Q: What surface does the binder cover on its target, a DUF2505 family protein?

A: A largely hydrophobic patch formed by helices, strands and loops, with some charged side chains. The structures and outcomes here are all computed, and no experiment supports them.

Q: Here are the sequences.

Target: MAKDFTIRNEFFCDEDTFWEGVFLTEDFNRRLFLEVLKFPSWTATVKESGAGASKKIERIMNVVPRVGDLPAPLKKVMGDRFGYEETGTYEAATRKYAFTTKTSTMADKVHVHGSLHTEKLGDKHIARVAKVHVEVKIFMVGALAEEKFISDLRTSYETAARFTETYLKEKSLWTPPG

Starting binder, a three-helix minibinder of 71 residues: DEEEEDEEEIERLAEMSDRDLAEFIIRNLELAILVMAFGGADAIDDDFLEQVLKRLIRAFREIRELRRRRQ

Predicted starting complex, target first:
């Protein structure tokens, strides 16, 4: 059975600042993936269409995650490099980003998709809510692998939330009350 | 539902040669390792890998026994 999980974090900025000033920018994502998460590779292409409330941003990211120190026999099983491609679409009308990811190998066995949206809590106060669906079709170990994926992804999202706060502060866009 | 899919797969795997069965088990280990990498793990999770290996080895032995009985 597939698993779903939800992650919620709050930021002291408005929704457009989060989306267009942080989440969808190359600078934020390059620093997050390469400097903070220390992934070997991140690249993206972005296509923007429409304007104002009809604005739509399509993004394709190609990511090579960090694998840690695998024992030599397991590194051989991994081959040269594992990666994944995330395809996502942001719509300004809903302030929702929907995404699907595909792994570089065995993509028919690993199915990940989800969405992020924001909720306005005040003038310069939002919640970002991420909802992720994961299914891993591994013989005998699929549920175990799904639980492991969720645990690791929660950790990555928490790190990303702390960096988002730091990033907003660096840009003088963090506006806490009082 | 995973258990039902695994049971059906065991029947199919019981008709494989030892070589093909070993290759199937190795590919499933590879996929579990890829999932660990995909989730962004900072370090090797020895407990996860141990559980994966135990389950796959147990399944390998069970399939070979089932195949032997089908001779």
């Amino acid at each position: 059975m597939a698993k779903d999980f939800t992650i919620r974090n709050e930021f002291f900025c408005d929704e457009d600042t989060f989306w267009e000033g942080v989440f969808l920018t190359e600078d934020f994502n390059r620093r997050l993936f390469l400097e903070v998460l220390k992934f070997p590779s991140w690249t993206a292409t972005v296509k923007e269409s429409g304007a104002g409330a009809s604005k739509k941003i399509e993004r394709i990211m190609n990511v090579v995650p960090r694998v840690g120190d695998l024992p030599a026999p397991l590194k051989k099983v991994m081959g040269d490099r594992f990666g994944y491609e995330e395809t996502g679409t942001y719509e300004a009308a809903t302030r929702k980003y929907a995404f699907t990811t595909k792994t570089s190998t065995m993509a028919d066995k690993v199915h990940v998709h989800g969405s992020l949206h924001t909720e306005k809590l005040g003038d310069k106060h939002i919640a970002r809510v991420a909802k992720v669906h994961v299914e891993v079709k591994i013989f005998m170990v699929g549920a175990l692998a799904e639980e492991k994926f969720i645990s690791d992804l929660r950790t990555s999202y928490e790190t990303a939330a702390r960096f988002t706060e730091t990033y907003l502060k660096e840009k003088s866009l963090w506006t806490p009350p009082g | 539902d995973e258990e039902e899919e695994d049971e059906e797969e065991i029947e199919r795997l019981a008709e494989m040669s030892d070589r093909d069965l070993a290759e199937f088990i190795i590919r499933n280990l590879e996929l579990a390792i890829l999932v660990m990498a995909f989730g962004g793990a900072d370090a090797i999770d020895d407990d996860f890998l141990e559980q994966v290996l135990k389950r796959l080895i147990r399944a390998f032995r069970e399939i070979r026994e089932l195949r032997r009985r089908r001779q």

What comes of D42→S, in the binder's loop between helices 2 and 3, with L56→Y in helix 3?

A: The variant scores level with the start, which stays the running best. Tyrosine lies against target F139, M140 and V141 and hydrogen-bonds to the F139 backbone, but serine gives up the salt bridge to target R66. Gain and loss may cancel.

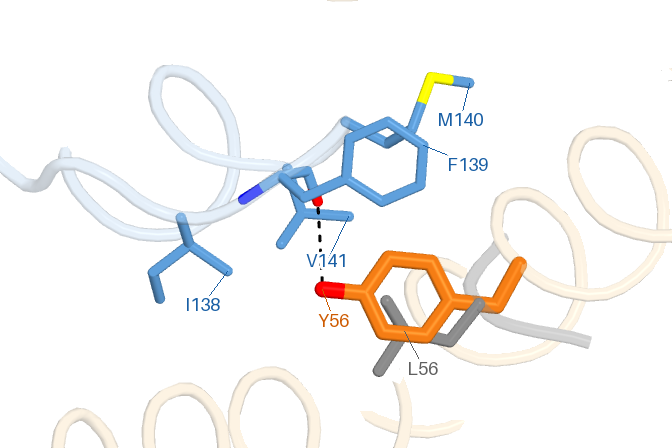
L56→Y beside target I138 to V141, with the old side chain gray, the new one orange and target residues blue. Here and below, any dashes link polar atoms that lie close in one sampled model; the text counts only contacts that most of the models share.

Q: And D6→N in helix 1 with E30→L in helix 2?

A: Again a tie. Asparagine keeps aspartate's hydrogen bond to the target's M140 backbone. Leucine extends position 30's contact from target V77 to L74 and M78, while binder D42 loses its salt bridge.

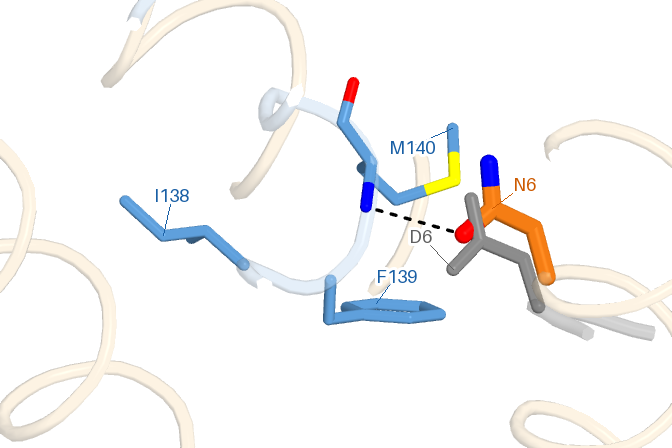
D6→N with target I138, F139 and M140.

Q: What about A59→L, in helix 3?

A: It scores below the running best. Alanine touches target F139, and leucine adds M140, but binder E2 and D6 lose hydrogen bonds to the target's backbone. The larger side chain may crowd this spot.

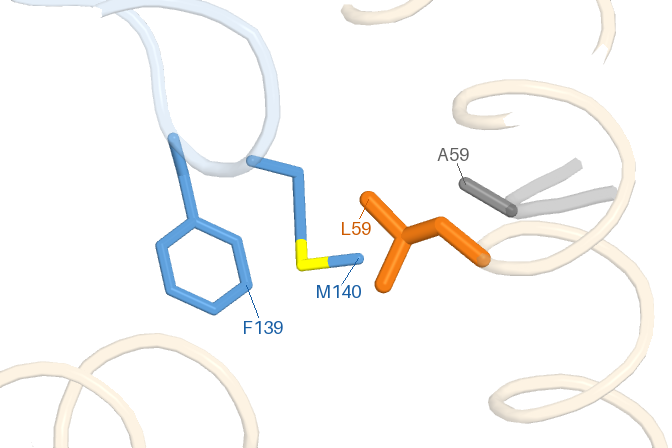
A59→L with target F139 and M140.

Q: How do F38→L in helix 2 and F48→Y in helix 3 fare?

A: This variant scores above the start and becomes the running best. Leucine retains target Y84, T103 and F149 but lets go of F82, V110 and V112, and binder G39 gains a backbone hydrogen bond with target L153. Tyrosine keeps phenylalanine's partners, target L144, A145 and K148. A smaller residue 38 may seat the helix better, though neither mutation is tested alone.

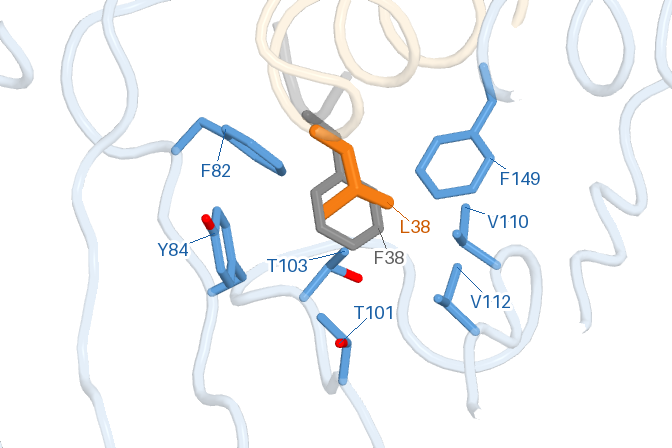
F38→L among target residues including F82, Y84, T103 and F149.

Q: Next, L34→H in helix 2?

A: It scores even with the running best. Leucine rests on target F82; histidine also reaches M106 and hydrogen-bonds to T105 and the M78 backbone. Those bonds may only repay the cost of burying a polar ring.

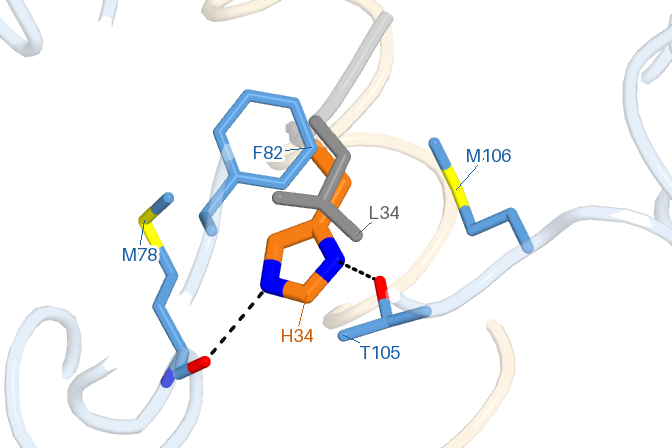
L34→H with target M78, F82, T105 and M106.

Q: What does E2→V do, at the start of helix 1?

A: It makes no real difference. Valine touches target M1 and forfeits glutamate's hydrogen bonds to the target backbone at G142 and A143, so those bonds appear dispensable.

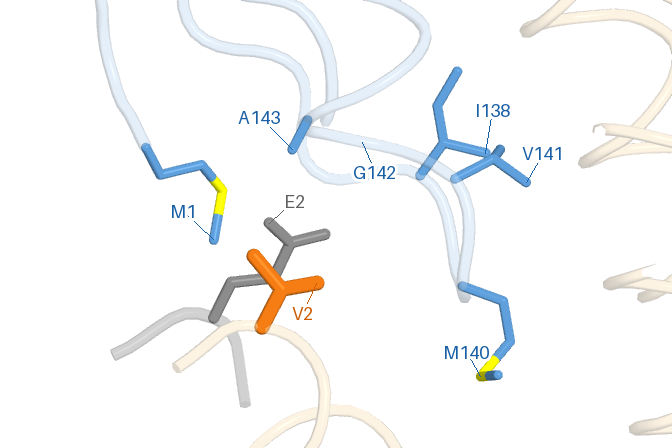
E2→V near target M1, G142 and A143.

Q: And L38→P in helix 2 with L56→F in helix 3?

A: The pair ties with the running best, which stands. Proline, a poor helix former, abandons target Y84, T103 and F149 and only grazes F39 and S156. Phenylalanine spreads from target V141 onto F139 and M140, possibly compensating.

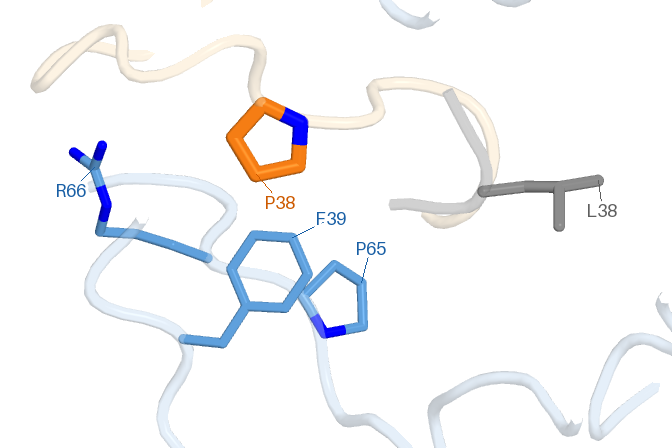
L38→P near target F39, P65 and R66, with the old binder laid onto the new pose.

Q: How does A59→V do?

A: It scores on a par with the running best. Like leucine, valine adds target M140 to F139 and costs helix 1 some hydrogen bonding. Those losses therefore hardly explain leucine's result, and size seems the likelier difference.

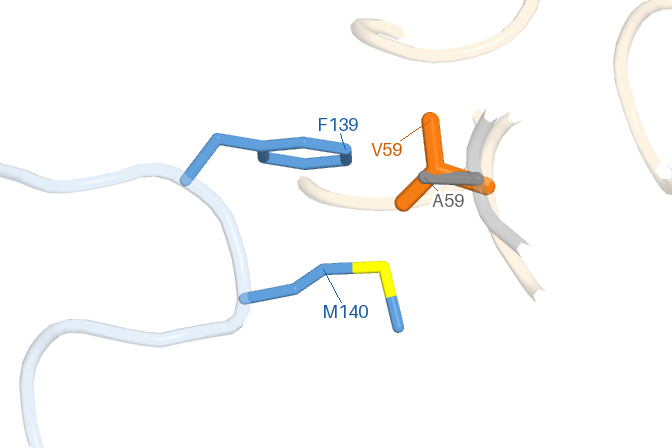
A59→V with target F139 and M140.

Q: What about L56→F alone?

A: It scores above the running best and is carried forward. Where leucine meets only target V141, the ring covers F139, M140 and V141, probably shielding more of this hydrophobic loop. That suggests the accompanying mutations offset an aromatic gain in the earlier variants at 56.

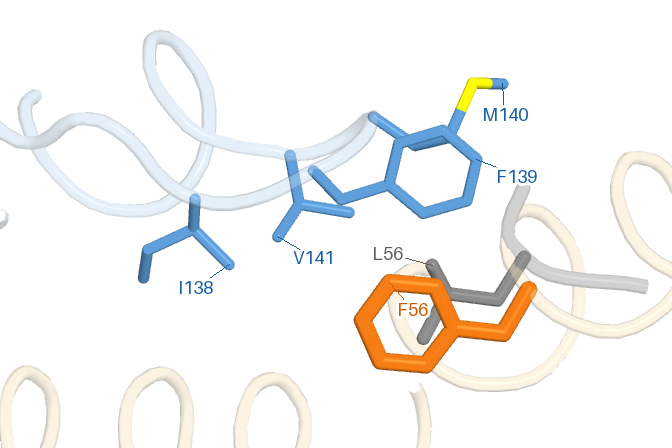
L56→F with target I138 to V141.

Q: Now E30→L in helix 2 with D42→G in the loop?

A: Together they score above the running best and replace it. Glutamate lies by target M78 and T105, whereas leucine sits on V77 and M78, a plausible match of nonpolar surfaces. Glycine keeps a backbone hydrogen bond to target R66, and binder A41 gains contact with target D152. E30→L only tied when paired with D6→N, so the credit cannot be assigned.

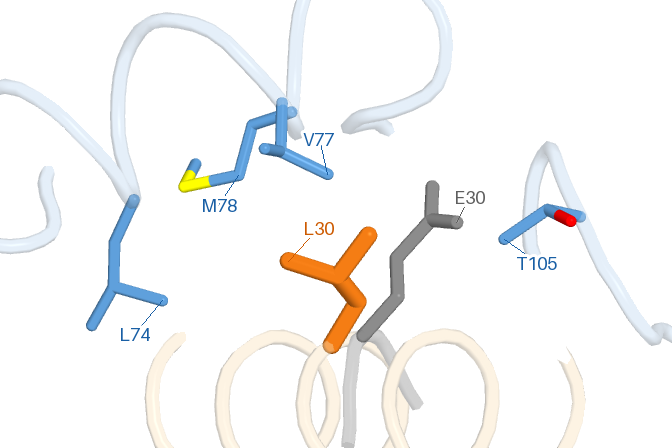
E30→L with target L74, V77, M78 and T105.

Q: What happens with A37→F in helix 2 and R55→N in helix 3?

A: The variant scores below the running best. Alanine nestles against target P65 and F82, while the bulky ring lies on V67, G68 and L70 instead. Asparagine keeps target V141 but loses arginine's contact with L144 and hydrogen bond to the M140 backbone. Either could be responsible.

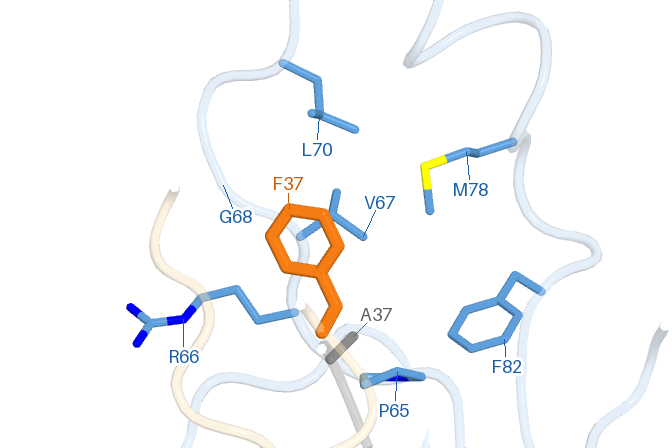
A37→F among target residues including P65, V67, G68, L70 and F82.

Q: And L31→E in helix 2 with A41→G in the loop?

A: This one scores far below the running best. Glutamate forms a salt bridge with target K109 but loses leucine's contacts with V110 and I138. Glycine trades contact with target D152 for a backbone hydrogen bond to it. A charge in a hydrophobic site is a likely cost, though a looser loop may contribute.

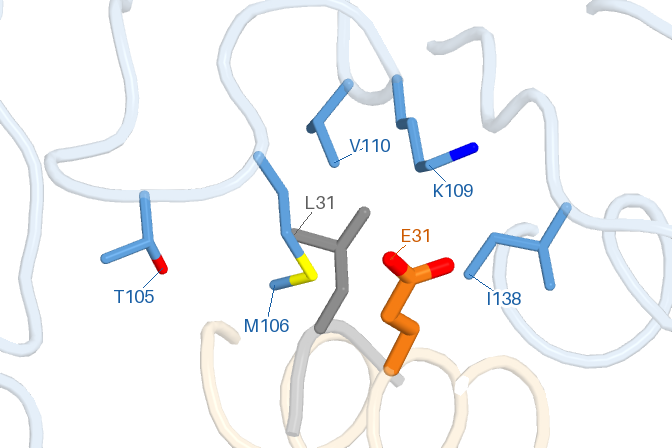
L31→E with target M106, K109, V110 and I138.

Q: What about A32→G, in helix 2?

A: It scores below the running best. Both residues merely brush target I138 and V141, so direct contacts explain little. Glycine may destabilize the helix; binder V35 and L38 lose touch with target V136 and Y84, respectively.

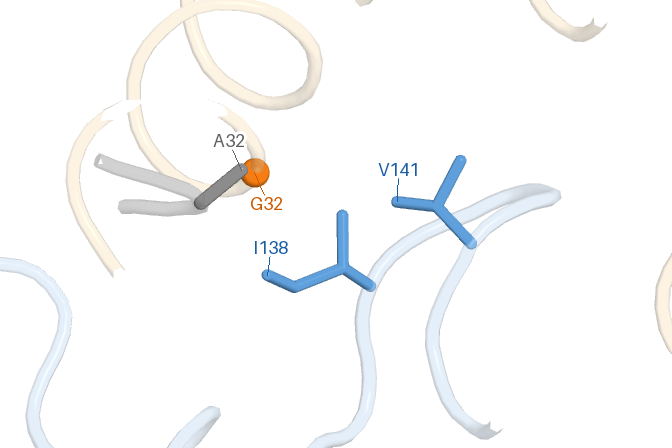
A32→G near target I138 and V141.

Q: How about L31→Y in helix 2 with G42→W in the loop?

A: The pair scores below the running best. Tyrosine keeps target M106, K109 and I138 but, like glutamate, misses V110. Tryptophan leans on target R66 without glycine's backbone hydrogen bond. Either bulky residue may fit poorly.

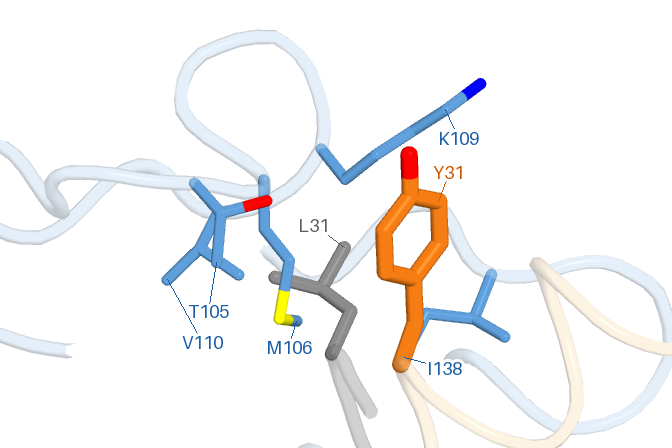
L31→Y with target M106, K109, V110 and I138.

Q: And N28→Q in helix 2 with E62→L in helix 3?

A: They score much the same as the running best. Glutamine loses target I138 but preserves the hydrogen bond to the F139 backbone. Neither residue at 62 has lasting contact with the target.

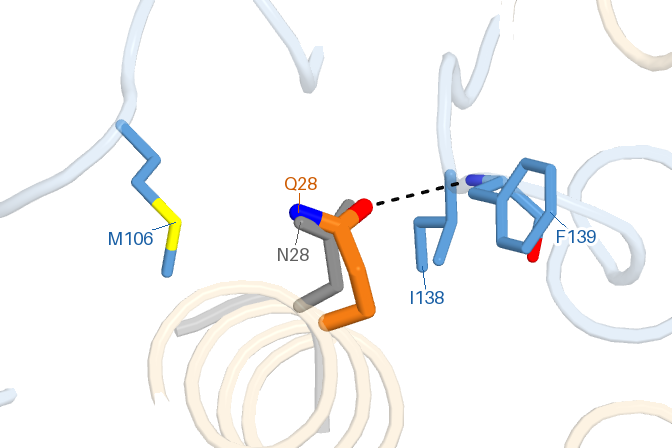
N28→Q with target M106, I138 and F139.

Q: What does R55→N do by itself?

A: It scores below the running best, so it could account for the earlier drop with A37→F. Asparagine reaches only target V141. It seems too short to lie along L144 and hydrogen-bond to the M140 backbone as arginine does.

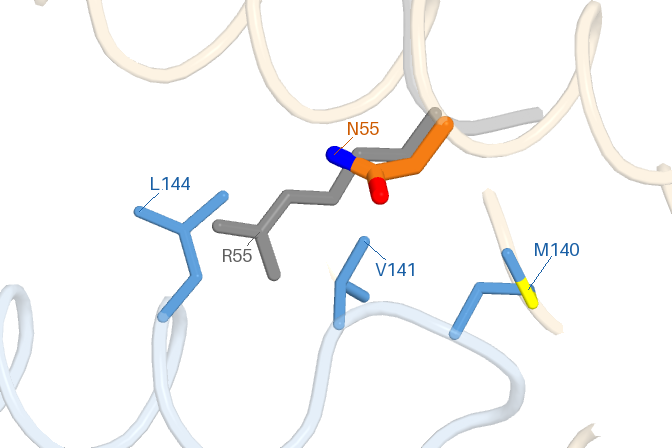
R55→N with target M140, V141 and L144.

Q: And L30→F, in helix 2?

A: That scores below the running best, despite adding target F82 and T105 to V77 and M78. Binder G39 and G42 lose their backbone hydrogen bonds to target L153 and R66, suggesting that the ring shifts the helix.

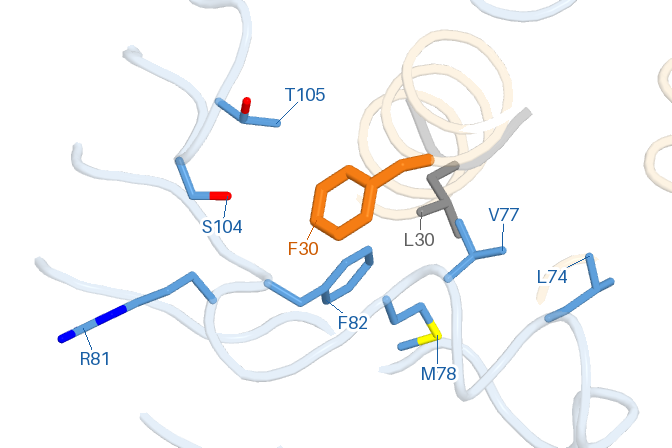
L30→F among target residues including V77, M78, F82 and T105.

Q: Which design comes out best overall?

A: The one carrying E30→L, F38→L, D42→G, F48→Y and L56→F. It scores far above the start, with a confidently predicted interface.

Final binder: DEEEEDEEEIERLAEMSDRDLAEFIIRNLLLAILVMALGGAGAIDDDYLEQVLKRFIRAFREIRELRRRRQ

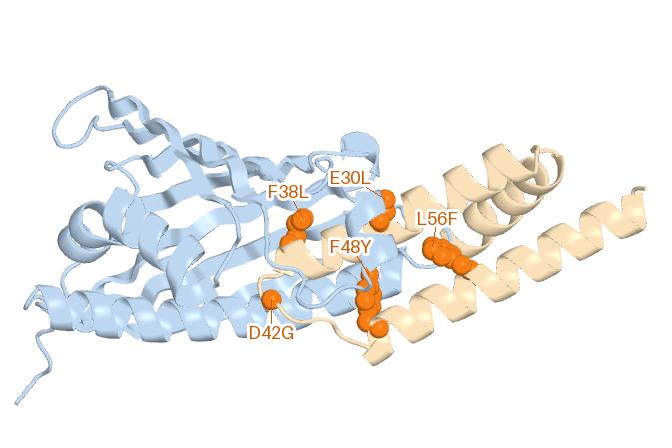
The final complex, with the target pale blue, the binder pale orange and side chains that differ from the start as orange spheres.

Q: So what does this target want from a binder?

A: The predictions favor nonpolar side chains of moderate size along helix 2: binder L30 on target V77 and M78, L31 against V110 and I138, and L38 against Y84 and F149. That evidence comes largely from paired mutations, as does the support for binder G42 and Y48.

The target's F139 to V141 loop is the other anchor, approached by all three helices. There the predictions favor phenylalanine at binder 56, the long arginine at 55, alanine or valine at 59, and an amide at 28 that bonds to the target's backbone.

They disfavor phenylalanine at binder 30, leucine at 59, glycine at 32, asparagine at 55 and, less certainly, charge or bulk at 31. Extra contacts alone do not ensure a better predicted interface.